# Designing a minibinder against a Synechococcus DUF4065 protein

The binder covered a patch of helices and loops on a DUF4065 domain-containing protein from an unclassified Synechococcus. This surface mixed positively charged side chains with small nonpolar areas and accessible backbone. All structures and outcomes described here were computed, and none was tested by experiment.

Target sequence: MTIDVLQAAKCLGRMSSWRFSNLELQKIIYICHMLYLGQQGEPLVKGHFQAWDYGPVHPRLYHRLKHFGSSSIDQSSLRNVKDLKIDLHRNMINILKEAFEHFPPGSGPKLVAITHWKKGAWAKNYIYGMKDLVISNDDVLQEYKERQREKLQKQLRKED

Starting binder, 63 residues: MKKLTKETAQEVYAELAEIGYIENPLPEDEMREDFRFILADDGRPELFSEENFQAFLAYKDSL

In silico complex, binder last:
Amino acid sequence: MTIDVLQAAKCLGRMSSWRFSNLELQKIIYICHMLYLGQQGEPLVKGHFQAWDYGPVHPRLYHRLKHFGSSSIDQSSLRNVKDLKIDLHRNMINILKEAFEHFPPGSGPKLVAITHWKKGAWAKNYIYGMKDLVISNDDVLQEYKERQREKLQKQLRKED
Amino acid sequence: MKKLTKETAQEVYAELAEIGYIENPLPEDEMREDFRFILADDGRPELFSEENFQAFLAYKDSL
């Protein structure tokens, strides 16, 4: 099951008491999207992320939140959006909650670093000075797989 | 210019209803942009036009 990106953003907004910025939400939702693809075999959110200067961006979410600039968002831009419901969206809410626990408000620089990974989907698609560079879900899934492979390799080296 | 089918209008309507935009509609300018994004997200960006947006609004209002 795939949810709307605005619903994911509202869920994180509520969890954080509206302390996330647009940039933080973009990167957290990208990471959740990657994890959901790898773990559940389906996209978390509809549409595609694009490779922008500061990492992956979902254009529909950006359009909705851009007037906040770098400030924390508030619920006004998402007031009309239906909340996720635990009865229907348990797996999606759980992955968003886990991400919130790892990347609380103020995690922007860490999130930018994570999403700029040289072997990741953003780096594969980013070209300086170009706009609207799509990051395919296949590339996002490949990033998940590469990250899991490196995690396993590090564990094996520790056993040596 | 490709015209909006009733089937596609029903699909967009269902997506808007799922996120709450039928019960709590956006202003028309914002609804136009959301219509454009939904079509693009669904892999049909070529269906976005003012004519098709107005056809969608007429469909929505007939319900």
């Amino acid at each position: 099951m795939t949810i709307d990106v605005l619903q994911a953003a509202k869920c994180l907004g509520r969890m954080s008491s509206w302390r996330f910025s647009n940039l933080e939400l973009q990167k957290i939702i990208y990471i959740c999207h990657m994890l959901y693809l790898g773990q559940q075999g389906e996209p978390l959110v509809k549409g595609h992320f694009q490779a922008w200067d500061y990492g992956p961006v979902h254009p529909r979410l950006y359009h909705r939140l851009k007037h906040f600039g770098s400030s924390s968002i508030d619920q006004s831009s998402l007031r009309n959006v239906k909340d996720l419901k635990i009865d229907l969206h348990r797996n999606m809410i759980n992955i968003l909650k886990e991400a919130f626990e790892h990347f609380p408000p103020g995690s922007g620089p860490k999130l930018v670093a994570i999403t700029h990974w040289k072997k990741g989907a953003w780096a594969k698609n980013y070209i300086y000075g170009m706009k609207d560079l799509v990051i395919s879900n296949d590339d996002v899934l490949q990033e998940y797989k590469e990250r899991q492979r490196e995690k396993l390799q590090k564990q094996l080296r520790k056993e040596d | 210019m490709k015209k909006l089918t009733k089937e596609t209008a029903q699909e967009v309507y269902a997506e808007l209803a799922e996120i709450g935009y039928i019960e709590n509609p956006l202003p028309e300018d914002e609804m136009r942009e959301d219509f454009r994004f939904i079509l693009a997200d669904d892999g049909r960006p070529e269906l976005f036009s003012e004519e098709n947006f107005q056809a969608f609004l007429a469909y929505k209002d007939s319900l």

The binder's first helix and the following loop lay against the target's Asp4, Leu6 and Asn80 to Lys82, also reaching Lys46. Its second helix crossed the target's Pro59, Arg60, His63 and Arg64. Each candidate was made from the best design so far, called the reference. Below, edited residues always belong to the binder and their contact partners to the target.

## The helices and their connecting loop

The first candidate had tryptophan in place of Glu15, which formed a salt bridge with Lys46, and threonine in place of Ile38, which rested against Arg60. Given these edits, it was expected to surpass the starting design in binding, and it became the reference. Trp15 packed against Ile3, Asp4 and Lys46 and hydrogen-bonded to Asp4, while Thr38 hydrogen-bonded to Arg60. The binder's Asp41 gained a salt bridge with Arg60, though its Glu30 lost one with Arg64. Broader coverage may have helped, but neither edit was tried alone.

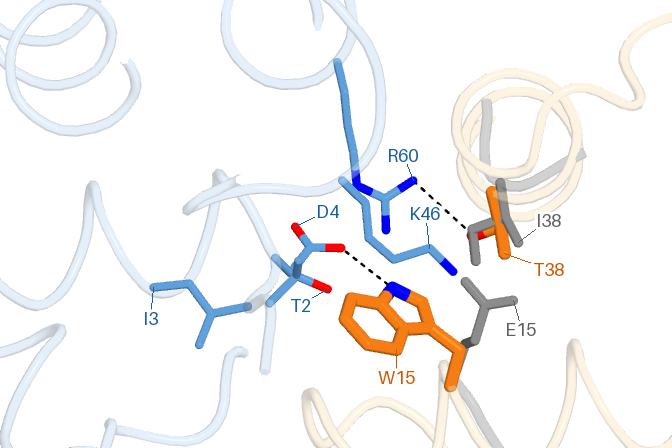
Tryptophan at 15 and threonine at 38 near the target's Asp4, Lys46 and Arg60, with old side chains gray, new ones orange and target residues blue. The close-ups each come from a single predicted structure, whose polar contacts are dashed; the description keeps to bonds found in a majority of the models.

Next came valine in place of Glu18, which grazed Gln7, Lys82 and His89, and aspartate in place of Glu33, which packed against His63. The pair pushed predicted binding downward and was dropped. Val18 only brushed Lys82, and Asp33 added a hydrogen bond to His63. However, the binder's Asn24 and Pro25 lost backbone hydrogen bonds to Asn80, as did its Asp34 to Arg60, which probably outweighed the gain.

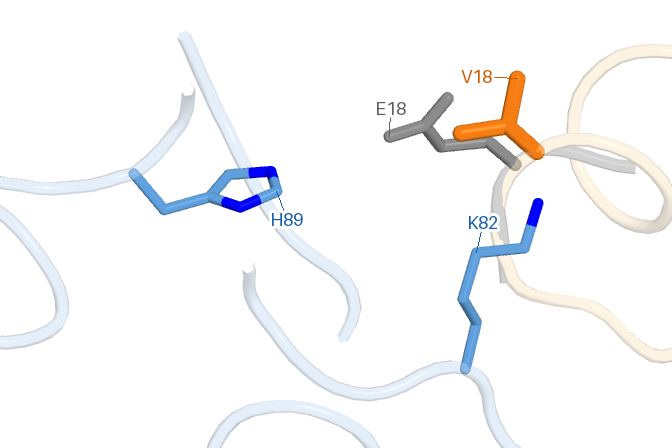
Valine at 18 beside the target's Lys82 and His89.

Another candidate put asparagine in place of Ala17, proline in place of Gly20 and aspartate in place of Leu26. Ala17 had a backbone hydrogen bond to Lys82, Gly20 skimmed Asn80 and Lys82, and Leu26 leaned on Asn80. The predicted outcome was a greatly destabilized complex, and the edits were discarded. No reliable binding position emerged. Proline restricts the backbone far more than glycine and may have distorted the loop.

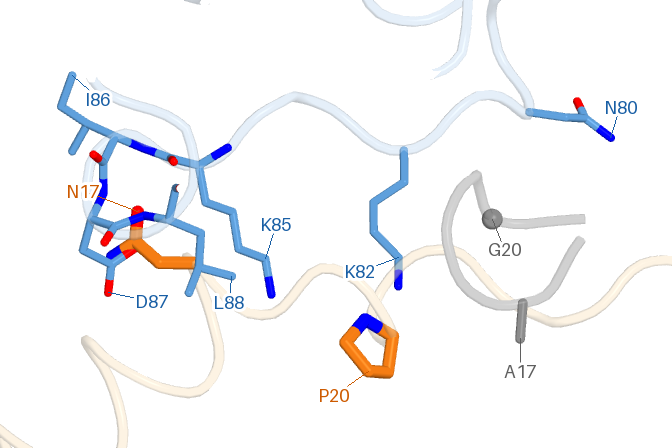
Asparagine at 17 and proline at 20, overlaid on the reference's pose near the target's Asn80 and Lys82.

Aspartate in place of Glu18 was then combined with serine in place of Asn24 and valine in place of Phe37. Glu18 lay at the rim, Asn24 hydrogen-bonded to Asn80, and Phe37 covered Pro59, Arg60 and His63. Applied to the reference, these edits yielded a much looser predicted binder, which was set aside. Its placement was uncertain, but valine was plausibly too small to cover the ring's patch.

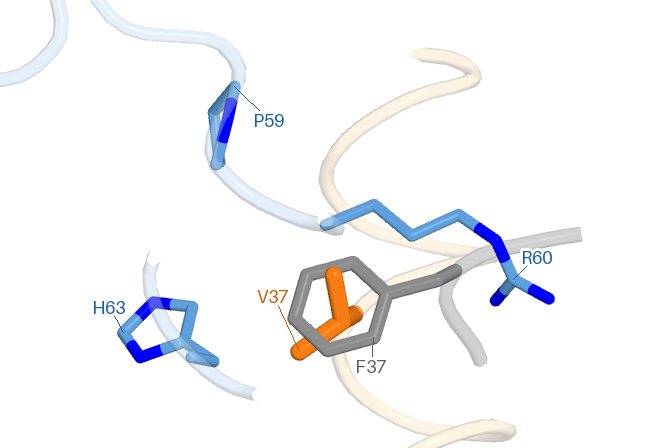
Valine at 37 with the target's Pro59, Arg60 and His63.

The following candidate carried glutamine in place of Glu18, again a light contact near Lys82, and arginine in place of Glu33, the neighbor of His63. It was expected to fall far short of the reference in binding and was not kept. The binder could not be placed with confidence. Losing negative charge opposite a positive surface was a possible cause.

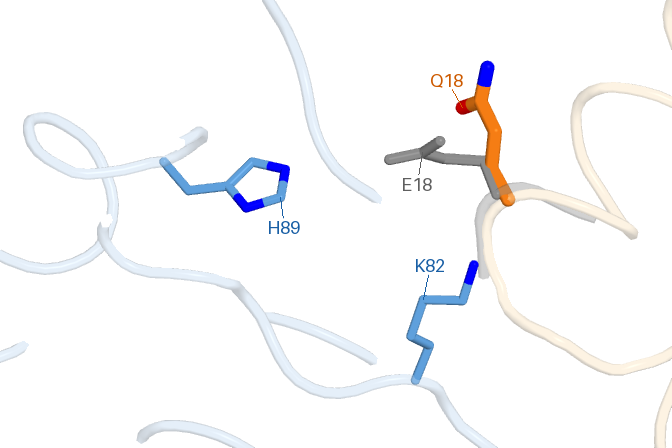
Glutamine at 18, overlaid on the reference's pose near the target's Lys82 and His89.

Glutamate in place of Tyr21 came with leucine in place of Glu33. Tyr21 had nestled against Leu6, Asn80 and Val81 and hydrogen-bonded to Arg64, while Glu33 touched His63. Together they drove predicted binding sharply downward, so the reference stood. No dependable arrangement was found, perhaps because a charged group suited the nonpolar Leu6 and Val81 poorly.

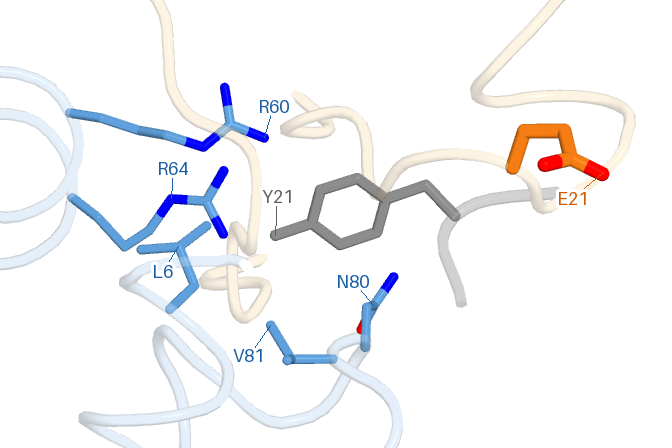
Glutamate at 21, overlaid on the reference's pose among the target's Leu6, Asn80 and Val81.

## The second helix at Arg60 and Arg64

One candidate had glutamate in place of Asp34, which formed salt bridges with Arg60 and Arg64, and leucine in place of Thr38, which hydrogen-bonded to Arg60. The predicted result was a more stable complex, and this became the reference. Glu34 kept the salt bridges, Leu38 only grazed Arg60, and the binder's Glu30 regained its pairing with Arg64, although its Tyr21 lost the hydrogen bond there. Glutamate's longer reach may have let the helix sit more comfortably against the arginines.

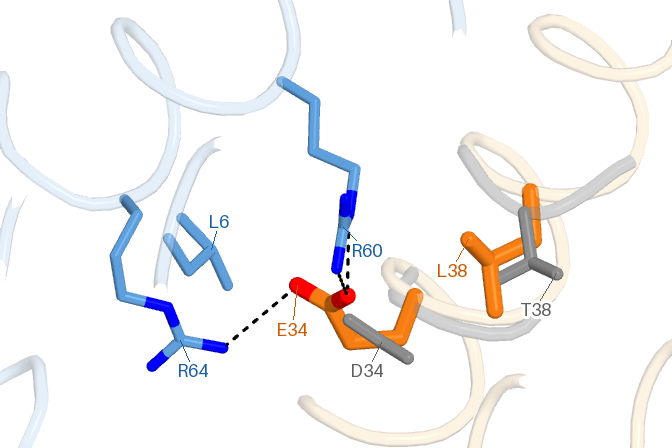
Glutamate at 34 and leucine at 38 near the target's Leu6, Arg60 and Arg64.

Glutamine in place of Glu30, the salt-bridge partner of Arg64, was tried alone. It yielded a far looser predicted binder and was rejected. Gln30 made no lasting contact with the target. Because glutamine is similar in size but neutral, the charge was probably what mattered.

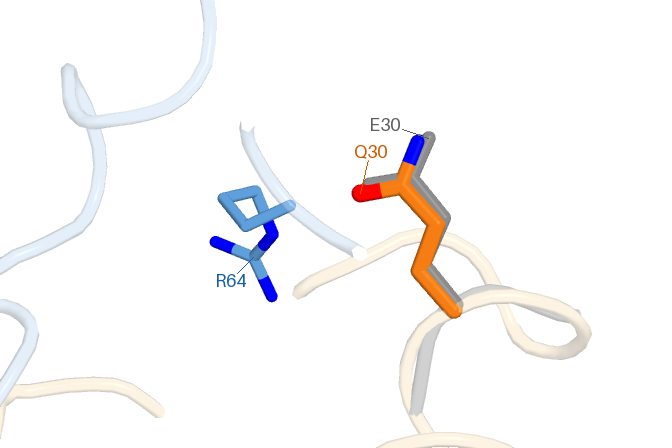
Glutamine at 30 with the target's Arg64.

Alanine in place of Glu34, which paired with Arg60 and Arg64, accompanied glutamine in place of Phe37, which lay across Pro59, Arg60 and His63. Given both edits, the candidate was expected to bind much less well than the reference and was dropped. It had no trustworthy placement, and losing either the charge or the ring could have been responsible.

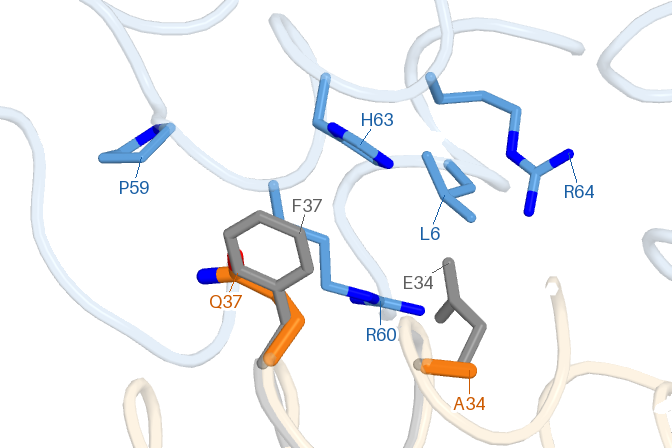
Alanine at 34 and glutamine at 37, overlaid on the reference's pose near the target's Pro59, Arg60, His63 and Arg64.

Histidine in place of Glu33, beside His63, was then paired with leucine in place of Glu34, beside the arginines. These edits pushed predicted binding far downward and went no further. The binder's position was unresolved. Leucine cannot form salt bridges, a likely part of the cost.

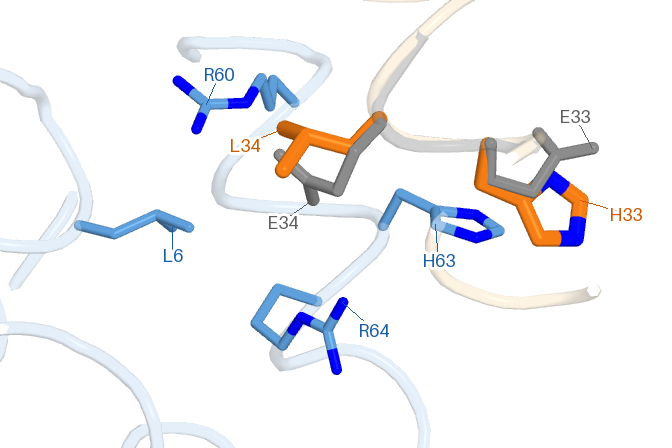
Histidine at 33 and leucine at 34, overlaid on the reference's pose near the target's Arg60, His63 and Arg64.

## From the Asn80 loop across to Lys46

The next candidate had valine in place of Ile19, which packed on Asp4 and bonded backbone to backbone with Lys82, and glutamine in place of Asn24, which touched and hydrogen-bonded to Asn80. The modelled complex was stabilized, and both edits entered the reference. Those contacts survived, and Val19 also reached Leu6 and Val81. The binder's Leu38 settled against Arg60, while its Leu26 left Asn80. The smaller valine may have allowed closer seating.

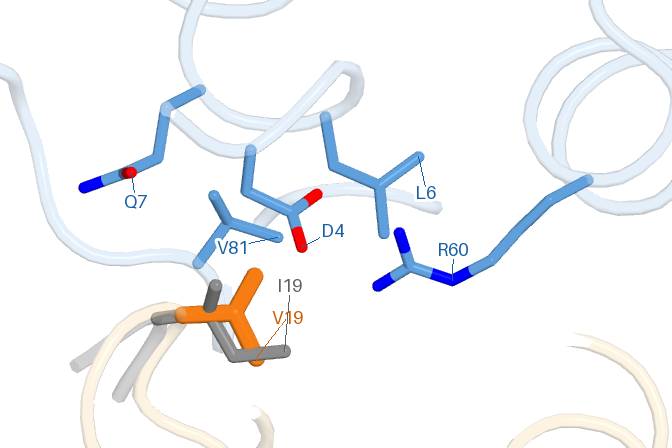
Valine at 19 among the target's Asp4, Leu6 and Val81.

Arginine in place of Glu18, lysine in place of Glu33 and asparagine in place of Glu34 followed. In this reference, Glu18 paired with Lys46, Glu33 just brushed His63, and Glu34 engaged Arg60 and Arg64. The edits yielded a much weaker predicted binder and were abandoned. No convincing docked position appeared, consistent with repulsion from the positive surface.

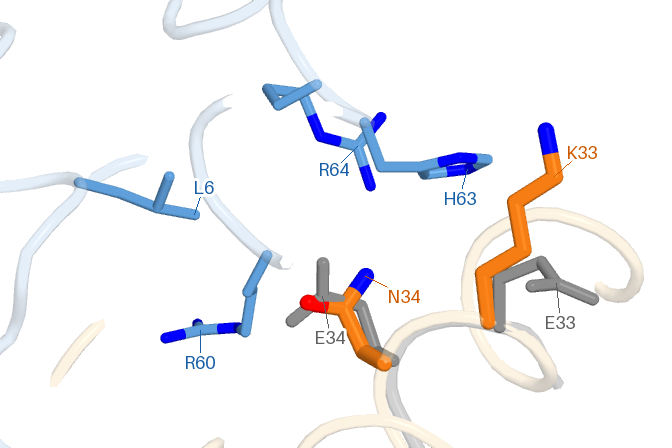
Lysine at 33 and asparagine at 34, overlaid on the reference's pose near the target's Arg60, His63 and Arg64.

A further candidate put aspartate in place of Trp15, tyrosine in place of Phe37 and asparagine in place of Asp42. Trp15 had contacted Asp4 and Lys46, Phe37 covered Pro59, Arg60 and His63, and Asp42 had no regular partner. It was expected to surpass the reference in binding and replaced it. Asp15 formed a salt bridge with Lys46, Asn42 hydrogen-bonded to the same lysine, and Tyr37 preserved the ring's packing. Polar partners around Lys46 may have helped, though the edits' shares could not be separated.

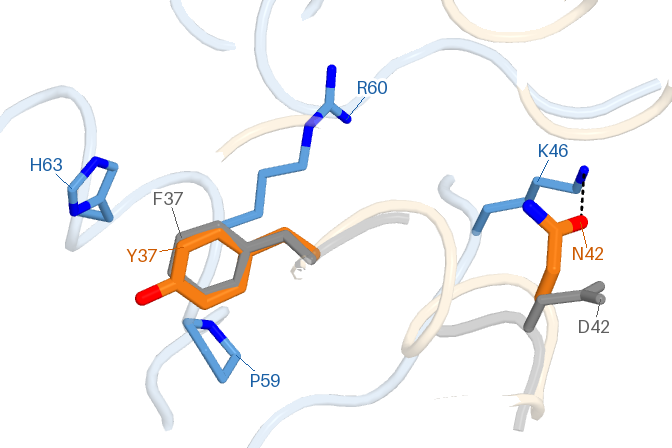
Tyrosine at 37 and asparagine at 42 with the target's Lys46, Pro59, Arg60 and His63.

Isoleucine in place of Asp15 was tried with serine in place of Ala17 and arginine in place of Glu33. The old residues had engaged Lys46, Lys82 and His63, respectively. Predicted binding fell steeply, and the reference stayed. Ser17 and Arg33 kept the earlier contacts, but Ile15 merely packed against Lys46. The lost salt bridge and added positive charge were plausible causes, although the earlier tryptophan suggested that position 15 did not strictly need an acid.

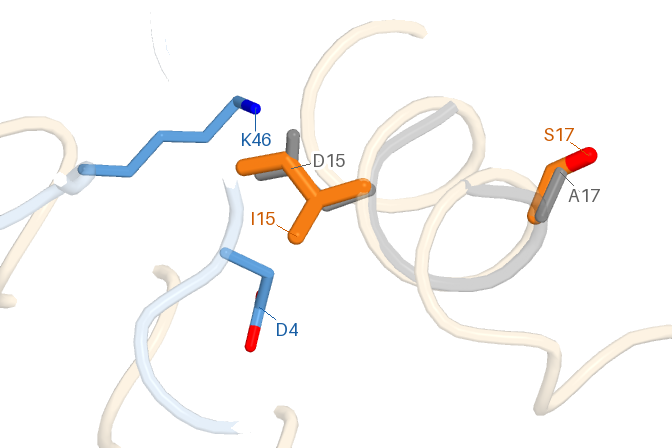
Isoleucine at 15 and serine at 17, with the target's Asp4 and Lys46.

Leucine in place of Ala17, methionine in place of Leu26 and histidine in place of Glu30 came next. Ala17 had hydrogen-bonded to Lys82, Leu26 again touched Asn80, and Glu30 paired with Arg64. The computed outcome was a strongly destabilized complex, so none was retained. Placement was uncertain, but the result agreed with the earlier cost of neutralizing position 30.

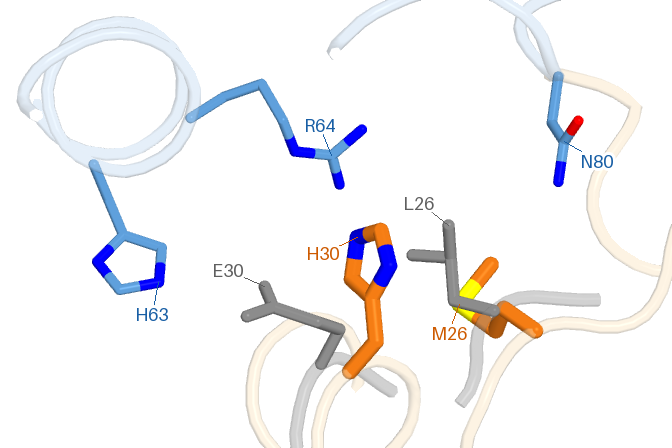
Methionine at 26 and histidine at 30 near the target's His63, Arg64 and Asn80.

## The second helix near Pro59 and Gly47

Leucine in place of Ala40, which had no persistent target contact, was a lone edit. It yielded a tighter predicted binder, which became the reference. Leu40 packed against Pro59, and the binder's Asp41 picked up a salt bridge with Arg60. The longer nonpolar side chain probably reached a surface that alanine could not.

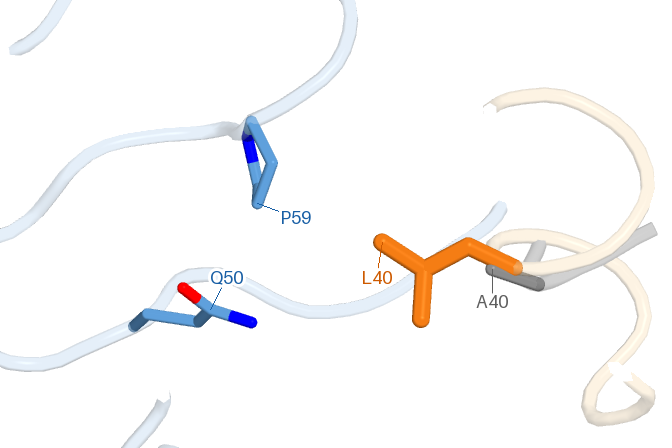
Leucine at 40 beside the target's Gln50 and Pro59.

Alanine in place of Glu18, now lightly touching Thr2 to Asp4, Gln7 and Lys82, came with arginine in place of Asp41, which packed on Gly47 and paired with Arg60. Given these edits, the candidate was expected to fall far below the reference in binding and was discarded. It could not be reliably positioned, possibly because Arg41 and the target's Arg60 repelled each other.

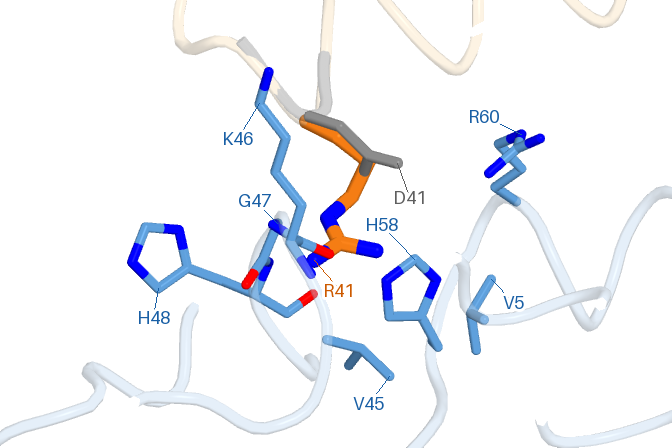
Arginine at 41, overlaid on the reference's pose near the target's Lys46, Gly47 and Arg60.

## What the target wants from a binder

The best design was the candidate that introduced Leu40. It had a confidently modelled interface and was predicted to bind far better than the start. Its changed residues were Asp15, Val19, Gln24, Glu34, Tyr37, Leu38, Leu40 and Asn42.

Final sequence: MKKLTKETAQEVYADLAEVGYIEQPLPEDEMREEFRYLLLDNGRPELFSEENFQAFLAYKDSL

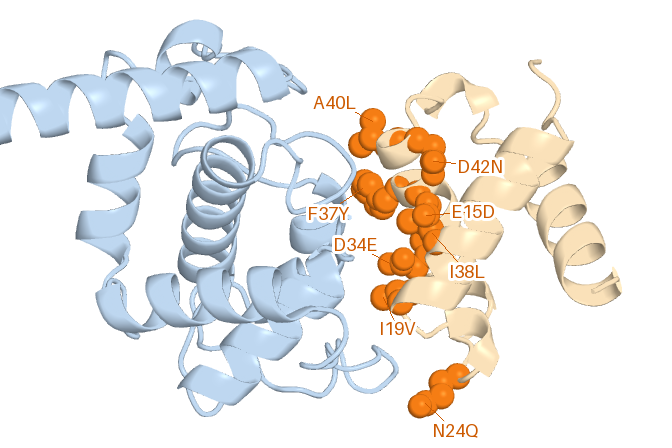
The final complex, with the target pale blue, the binder pale orange and side chains that differ from the start as orange spheres.

The predictions favored acids at binder positions 30, 34 and 41 facing the target's Arg60 and Arg64. They also favored an aromatic ring at 37 and leucine at 40 over Pro59, with leucine at 38 against Arg60 and polar partners for Lys46 at 15 and 42. Across the interface, Val19 and Tyr21 covered the target's Leu6 and Val81, while binder positions 17, 19, 24 and 25 made backbone hydrogen bonds with Asn80 or Lys82. Only the edits at 30 and 40 were isolated, so the other preferences were less certain.

The predictions argued against adding positive charge, removing the acids that faced the arginines, losing the rings at 21 or 37, or putting proline at 20. Every candidate that altered the binder's Ala17, Glu18, Leu26 or Glu33 also fared worse, always alongside other edits, so keeping those residues was the cautious choice.